Researcher: The target is a bacterial DUF1330 domain-containing protein: MSANSEKKMFYALNMFDVVDLEKYLAYFSRLPEAAPQYGGRMVAFGRFRDNVAGDLAPRQVLFLVEWESEEAFNRFRDDPELADLHPLRESGTASYIWQTFDGSDMSDPTDVSLDDVLAVLKP

The starting design is a 68-residue minibinder: MKRLSEMSKEEQAKFRKELAPVVEKLKELGVPLGDLLYMIYDMMSNGFPAERIIEILKDLVKEVEKLQ

In silico complex, binder last:
């Protein structure tokens, strides 16, 4: 059994501007060691390129984290060793988007649950 | 040389005080912040000591300045 092909992913999207690098780096510098301890994997970094469509104001930075589960993300977020760093993340950034998504395993196209799709369509 | 998690709170504060101005300089020279954050994340994930990360980024400042 391959862990990657059978794992339900939980994604956390981060898009933001940095307004105080020292404050933000206090939080960010802990992520490479802290996130994997809770089963988080940084799967994408991006720089702003262009606003092709839509009304959402652009952000400078994109990063996307893949978590083993919502519980794993919550344990990372609520880690007491990080608790004093979240206010620095908040004050060091602007226009912060931190949104979560239930993911699908794209390596297995049959992983999409029909039951989950039908539940969204219920009146 | 220490990984960040092995550093005291005082050592971590010193690290980010040294790191932030270098990152700011690279940003002012036109390097996108997303690229810089990725570089830092990648180096830390590969176990680079804090002092080495700062050294590498300072060398990058010199290389980018040559292109200006």
């Amino acid at each position: 059994m391959s862990a990657n092909s059978e794992k339900k992913m939980f994604y956390a999207l981060n898009m933001f501007d940095v307004v105080d690098l020292e404050k933000y780096l206090a939080y960010f510098s802990r992520l490479p060691e802290a996130a994997p301890q809770y089963g988080g994997r940084m799967v994408a970094f991006g720089r702003f390129r262009d606003n092709v469509a839509g009304d959402l104001a652009p952000r400078q930075v994109l990063f996307l984290v893949e978590w083993e589960s919502e519980e794993a993300f919550n344990r990372f977020r609520d880690d007491p060793e990080l608790a004093d760093l979240h206010p620095l993340r908040e004050s060091g950034t602007a226009s912060y988007i931190w949104q979560t998504f239930d993911g699908s395993d794209m390596s297995d196209p049959t992983d999409v649950s029909l039951d989950d799709v039908l539940a969204v369509l219920k009146p | 040389m220490k990984r960040l998690s092995e550093m005291s709170k005082e050592e971590q504060a010193k690290f980010r005080k040294e790191l932030a101005p270098v990152v700011e300089k690279l940003k002012e020279l036109g390097v996108p912040l997303g690229d810089l954050l990725y570089m830092i994340y990648d180096m830390m994930s590969n176990g680079f000591p804090a002092e080495r990360i700062i050294e590498i980024l300072k060398d990058l400042v010199k290389e980018v300045e040559k292109l200006q």

Where does it sit?

Modeller: Mostly against a helical stretch of the target, from L21 to P36, and the strand residues M42, F45, G46, R47 and V61. The binder's first helix meets target L21, E22, L25 and A26, its second covers a hydrophobic patch around target F28 and F45, and its opening loop reaches target E33. All structures and binding outcomes here are computed predictions, not measurements.

Researcher: What happens to binding when the binder carries R3->K?

Modeller: It probably stays level. R3, in the binder's opening loop, forms a salt bridge with target E33. Lysine keeps the charge but finds no lasting partner, which suggests that this bridge contributes little. The edit is not kept.

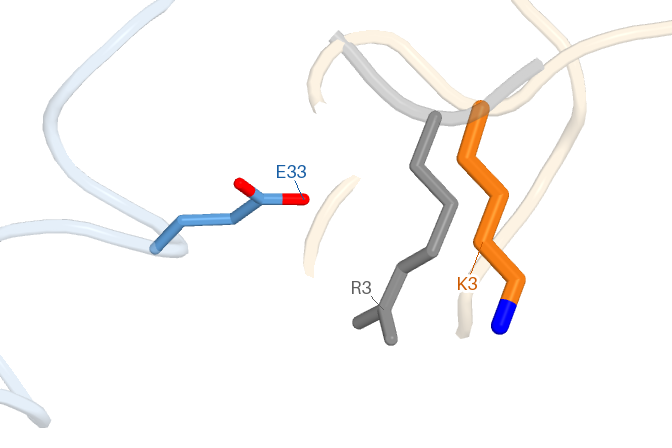
The edit R3->K beside target E33, with the old side chain gray, the new one orange and the target's residues blue. Throughout, dashed lines are the polar contacts of just the one model drawn; the description keeps to bonds found in a majority of the models.

Researcher: Is K17->T together with L19->Y an upgrade?

Modeller: No, a predicted downgrade. In the binder's first helix, K17 only grazes target E22, while L19 rests against target L25. The variant cannot be placed reliably on the target. Tyrosine may fit poorly in the leucine's place, but the two edits cannot be judged separately, and both are dropped.

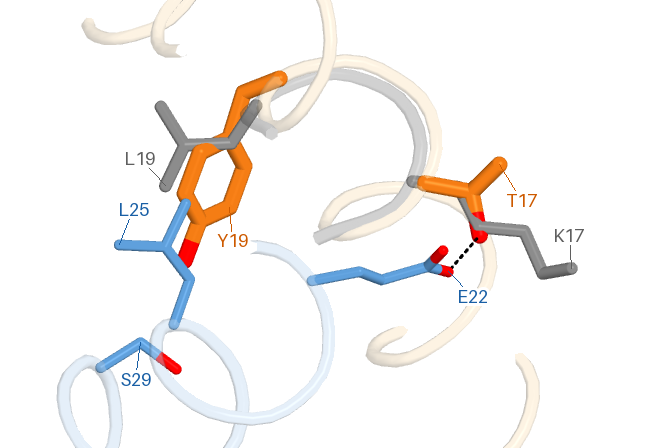
L19->Y and K17->T with target E22, L25 and S29.

Researcher: So if I introduce K17->N and Y38->L, does binding go down?

Modeller: Yes, it is predicted to drop. Binder K17 is marginal to the interface, whereas Y38, in the second helix, lies against target F45. Losing that aromatic contact could matter, but with paired edits and no dependable model of the bound variant, the cause stays open.

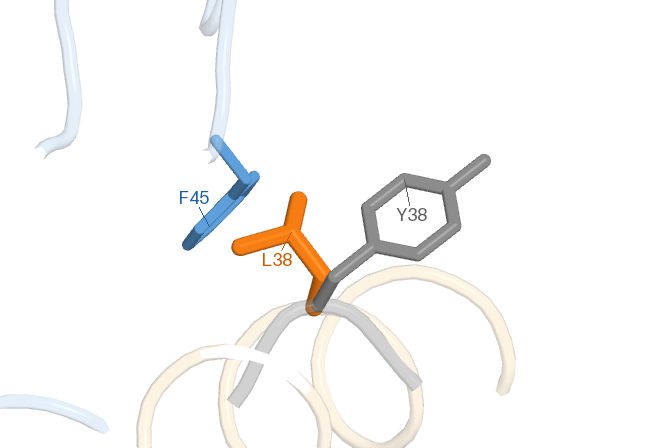
Y38->L near target F45, with the variant laid onto the earlier design's pose.

Researcher: What does L4->P do to binding?

Modeller: Binding probably stays level. Binder L4 touches target S29 from the opening loop, and proline gives that up. Meanwhile binder S5 settles against target E33 and binder R16 against target L25, which may offset the loss. The starting design is still the best design so far.

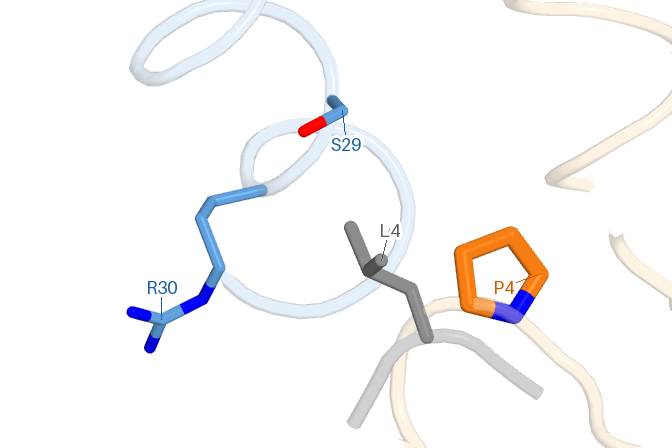
L4->P with target S29 and R30.

Researcher: Is Y41->F an upgrade?

Modeller: No, it is modelled as a downgrade. Y41, in the binder's second helix, nestles among target F28, L31, P32, M42 and F45. Phenylalanine lacks only the hydroxyl, yet the variant has no trustworthy bound arrangement. The hydroxyl therefore seems to matter, although the contacts show no hydrogen bond to explain why.

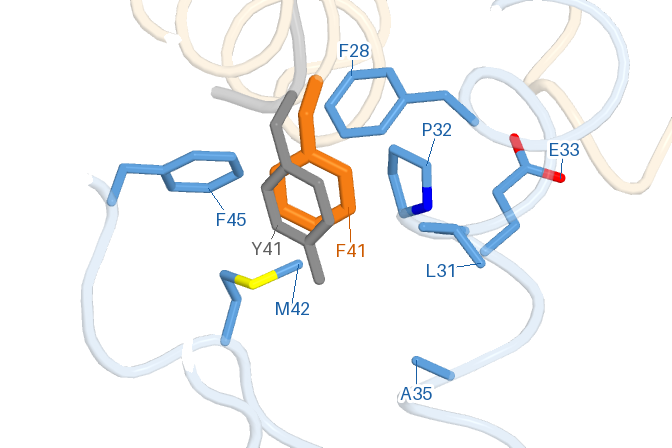
Y41->F laid onto the earlier design's pose, among target F28, L31, P32, M42 and F45.

Researcher: If I combine R3->K with S5->N, does binding go down?

Modeller: No, it is expected to hold steady. The binder loop loses both the salt bridge from R3 and the hydrogen bond from S5 to target E33. The asparagine still leans on that glutamate, and binder R16 picks up target L25. These polar links look dispensable, but nothing is gained, so neither edit stays.

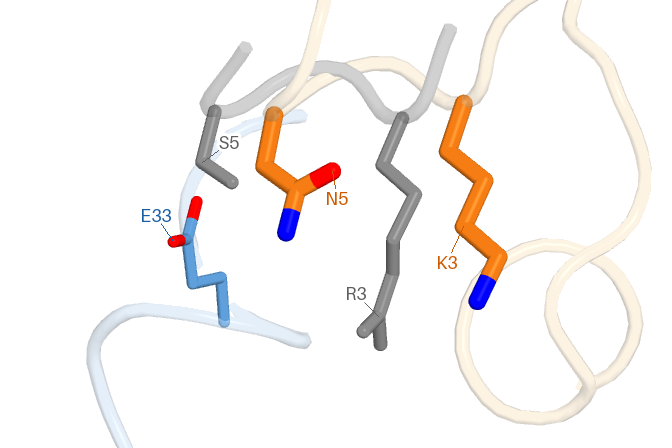
S5->N and R3->K beside target E33.

Researcher: What happens when the binder carries R16->I?

Modeller: Binding probably improves. From the binder's first helix, arginine contacts target A26, while isoleucine spans target E22, L25 and A26. Binder V23 also gains contact with target L25. A compact, branched hydrophobic side chain plausibly fits this helical face better than a long, charged one. This variant becomes the best design so far.

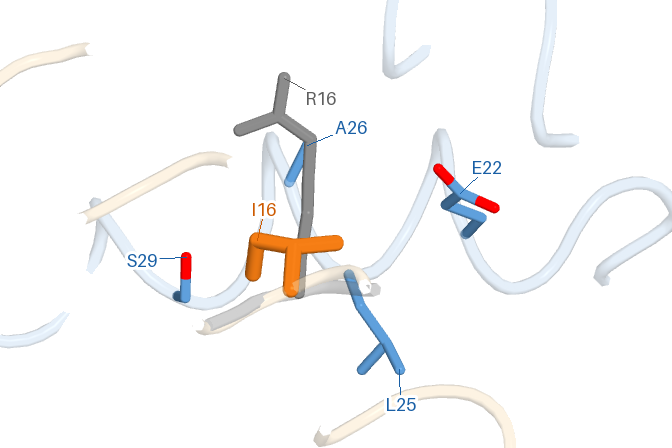
R16->I with target E22, L25, A26 and S29.

Researcher: Is L4->Y an upgrade on that?

Modeller: Yes, a predicted upgrade. In the best design so far, binder L4 lies against target S29 and R30. Tyrosine keeps the same partners, and binder S5 now also rests on target E33. The broader ring may cover this polar surface better and help seat the loop. Y4 is carried forward with I16.

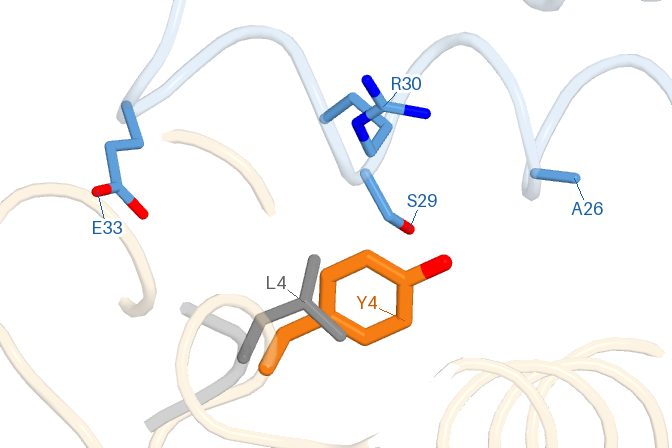
L4->Y with target A26, S29, R30 and E33.

Researcher: So if I introduce L33->R, does binding go down?

Modeller: Yes, computed binding drops. L33, in the binder's second helix, meets target V18 and V61, and arginine retains only V18. Binder V23 also loses target L25, and binder Y41 loses target F45. A charge seems ill suited to these valines and may unsettle the wider interface.

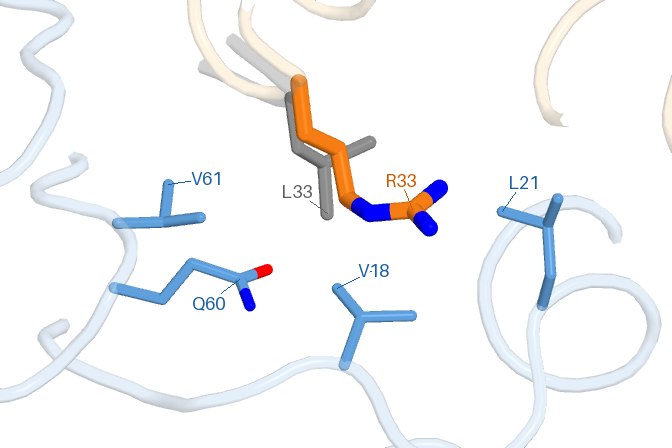
L33->R with target V18, L21, Q60 and V61.

Researcher: How does binding respond to L37->V?

Modeller: It probably deteriorates. Binder L37 reaches from the second helix to target Y24, F28 and V61, and valine trades V61 for F45. Elsewhere, binder V23, L33 and Y41 lose target L25, V61 and F45, respectively. Valine is shorter and less comfortable in a helix, so it may shift how the binder sits.

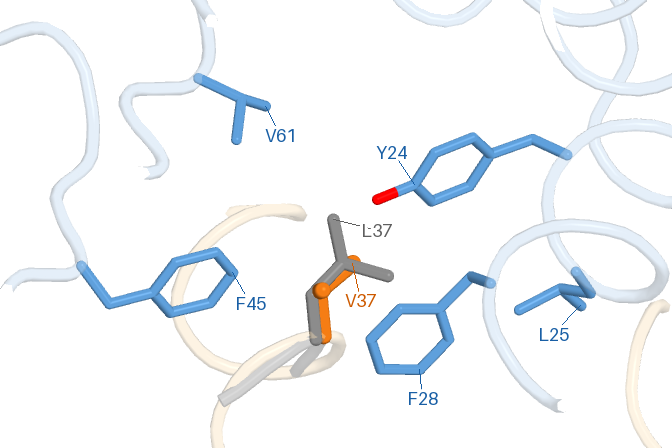
L37->V with target Y24, L25, F28, F45 and V61.

Researcher: Is G34->S an upgrade?

Modeller: No, more of a sidegrade in the prediction. Binder G34, in the second helix, only skims target F45, G46 and V61. Serine makes fuller contact with target G46 and R47, but binder L33 and L37 lose target V61, and binder D35 no longer packs against target R47. Gains and losses may cancel, and the edit is set aside.

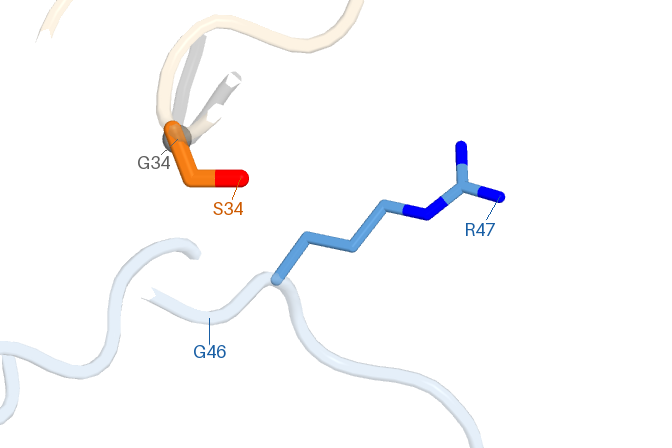
G34->S beside target G46 and R47.

Researcher: Does binding go down with I54->K?

Modeller: No, it is predicted to hold steady. Position 54 is in the binder's third helix, where neither isoleucine nor lysine keeps contact with the target, which likely explains the indifference. I54 stays.

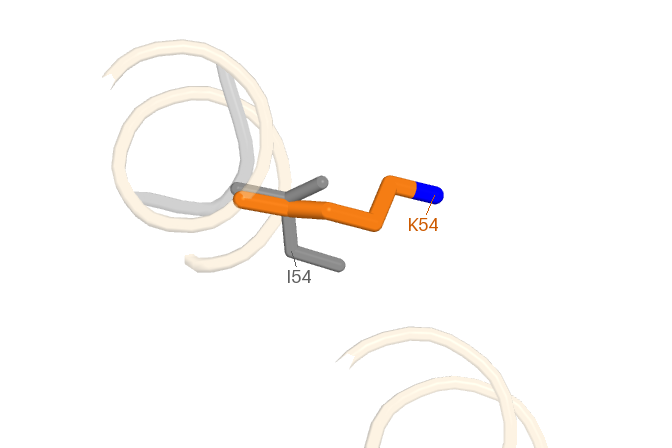
I54->K, with no target residue close enough to be drawn.

Researcher: What happens when the binder carries I16->W and A20->F?

Modeller: Binding probably deteriorates, and by a wide margin. Binder I16 fits against target E22, L25 and A26, and binder A20, a helical turn along, against target L21 and E22. No reliable bound structure emerges for the variant. Two large rings may overcrowd these closely apposed helices, though neither edit can be blamed alone.

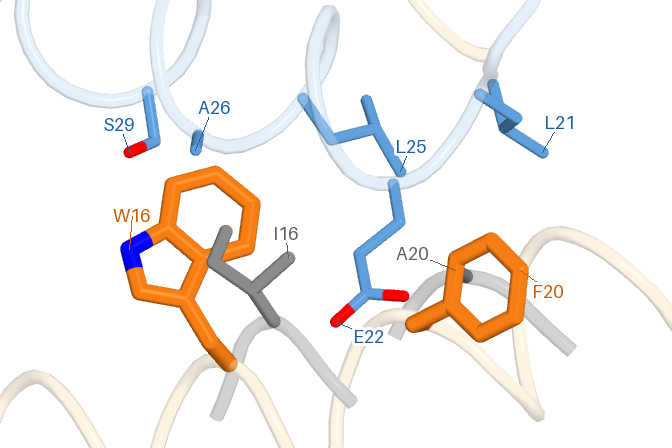
I16->W and A20->F with target L21, E22, L25, A26 and S29.

Researcher: Is A20->V an upgrade?

Modeller: No, a computed sidegrade. Valine keeps alanine's contacts with target L21 and E22. Binder E24 gains target L21, while binder V23 loses target L25. There appears to be room for a little more bulk but no reward for it, so alanine stays.

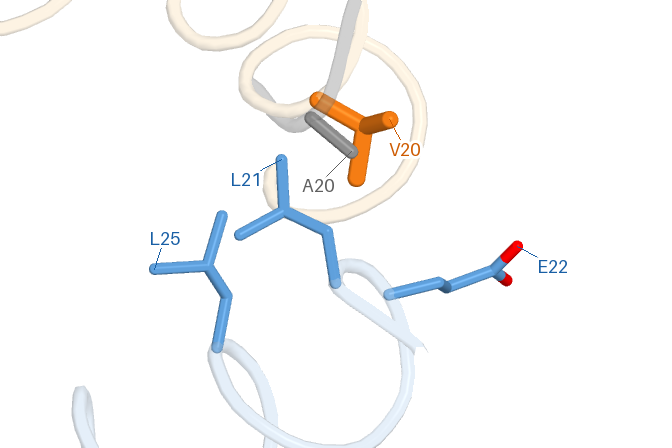
A20->V with target L21, E22 and L25.

Researcher: If I introduce V23->Y, does binding go down?

Modeller: Yes, it is expected to drop. Both side chains reach target L21 and L25 from the first helix, but the surroundings rearrange. Binder E24 gains target L21 and binder L33 gains target R47, while binder S5, A20 and P32 lose their packing against target E33, E22 and R47, respectively. The ring may nudge the binder out of its better fit.

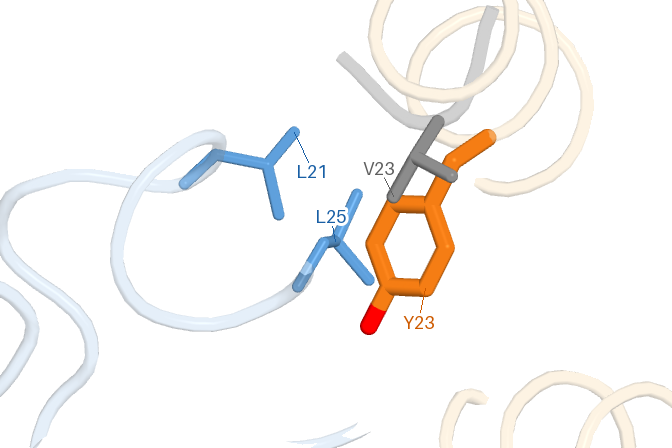
V23->Y beside target L21 and L25.

Researcher: What does I40->M do to binding?

Modeller: It probably stays level. Binder I40, in the second helix, touches target F28, and methionine touches target L25 instead. One hydrophobic contact apparently substitutes for the other, and the edit is not adopted.

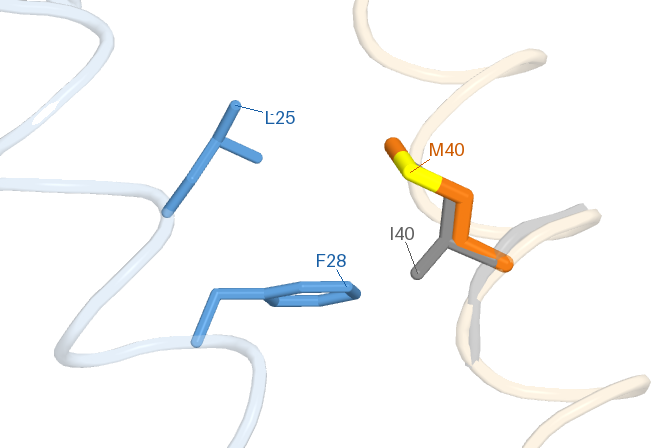
I40->M beside target L25 and F28.

Researcher: Is L19->Q an upgrade?

Modeller: No, a predicted downgrade. Binder L19 makes a leucine-to-leucine contact with target L25, whereas glutamine only brushes target L25 and S29. A polar amide is likely a poor replacement on this nonpolar spot.

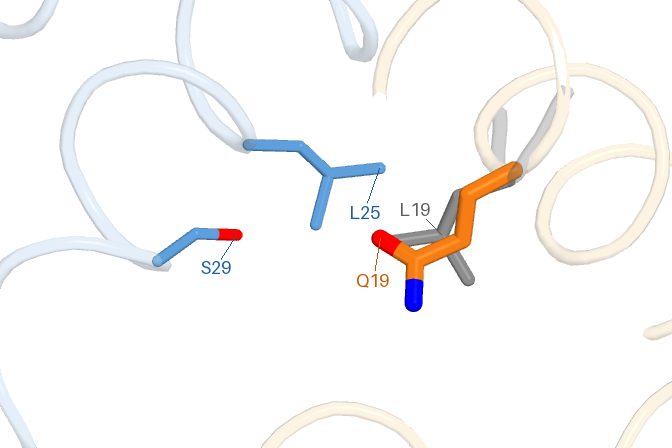
L19->Q with target L25 and S29.

Researcher: And with L19->W, does binding go down?

Modeller: Yes, modelled binding drops. Tryptophan loses target L25 and scarcely reaches target S29, and binder Y4 loses target R30. Since a large hydrophobic ring also falls short, this position seems to depend on leucine's shape as well as its nonpolar character.

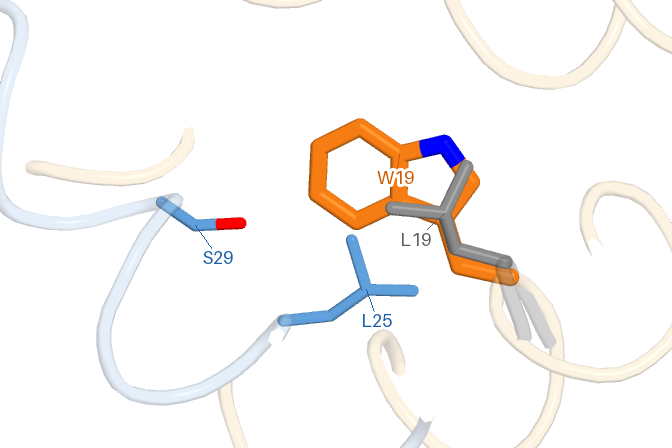
L19->W with target L25 and S29.

Researcher: What happens when the binder carries G34->D and Y38->E?

Modeller: Binding probably improves. Where glycine hardly met the target, binder D34 lies against target G46 and R47 and forms a salt bridge with that arginine. Binder E38 touches target F45, as the tyrosine did. Binder L37 gains target F63, binder L33 and L37 lose target V61, and binder D35 stops packing against target R47 but keeps its salt bridge. The new charge pair is a plausible cause, though neither edit is tested alone. Both are kept.

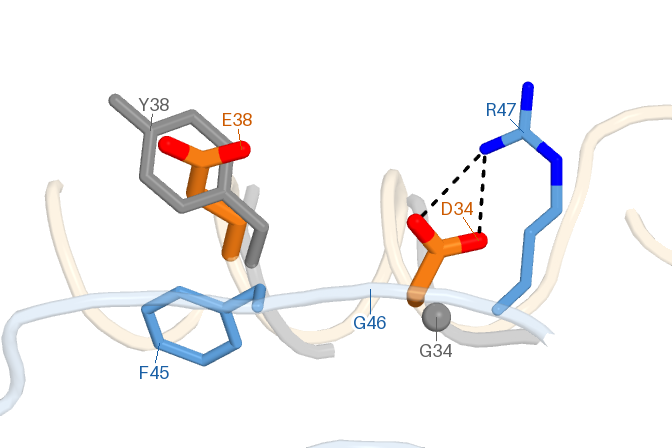
G34->D and Y38->E with target F45, G46 and R47.

Researcher: Which design is best overall?

Modeller: The one carrying L4->Y, R16->I, G34->D and Y38->E: MKRYSEMSKEEQAKFIKELAPVVEKLKELGVPLDDLLEMIYDMMSNGFPAERIIEILKDLVKEVEKLQ

It is predicted to bind far better than the start, and its interface is modelled with confidence.

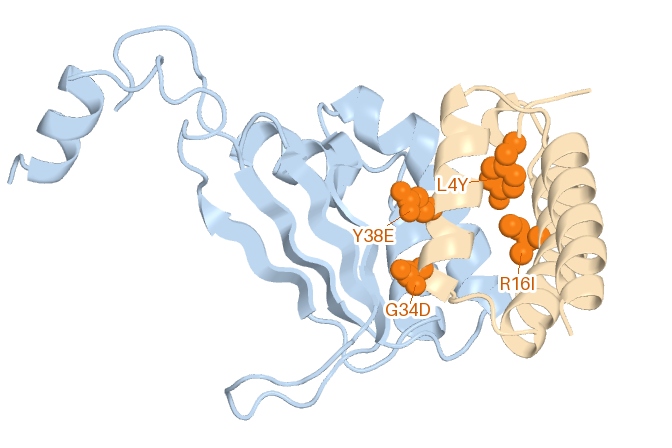
The whole final complex, with the target pale blue, the binder pale orange and the side chains that differ from the start as orange spheres.

Researcher: So what does this target want from a binder?

Modeller: The predictions favor closely fitted hydrophobic packing from two helices. Facing target L21, E22, L25 and A26, the binder's first helix does best with aliphatic side chains: isoleucine at 16, leucine at 19, alanine or valine at 20, and valine at 23. In the second helix, they favor leucine at 33 against target V18, and leucine at 37 and tyrosine at 41 on the patch around target F28 and F45. Binder position 40 accepts isoleucine or methionine.

Around that core, they favor tyrosine at binder position 4, over target S29 and R30, and the acidic pair at 34 and 38, taken together, with the aspartate facing target R47. The loop's polar links to target E33 seem to matter less.

The predictions argue against aromatic bulk at binder positions 19 and 23, and especially at 16 and 20 together. They also disfavor glutamine at 19, arginine at 33, shortening 37 to valine and removing the hydroxyl from Y41.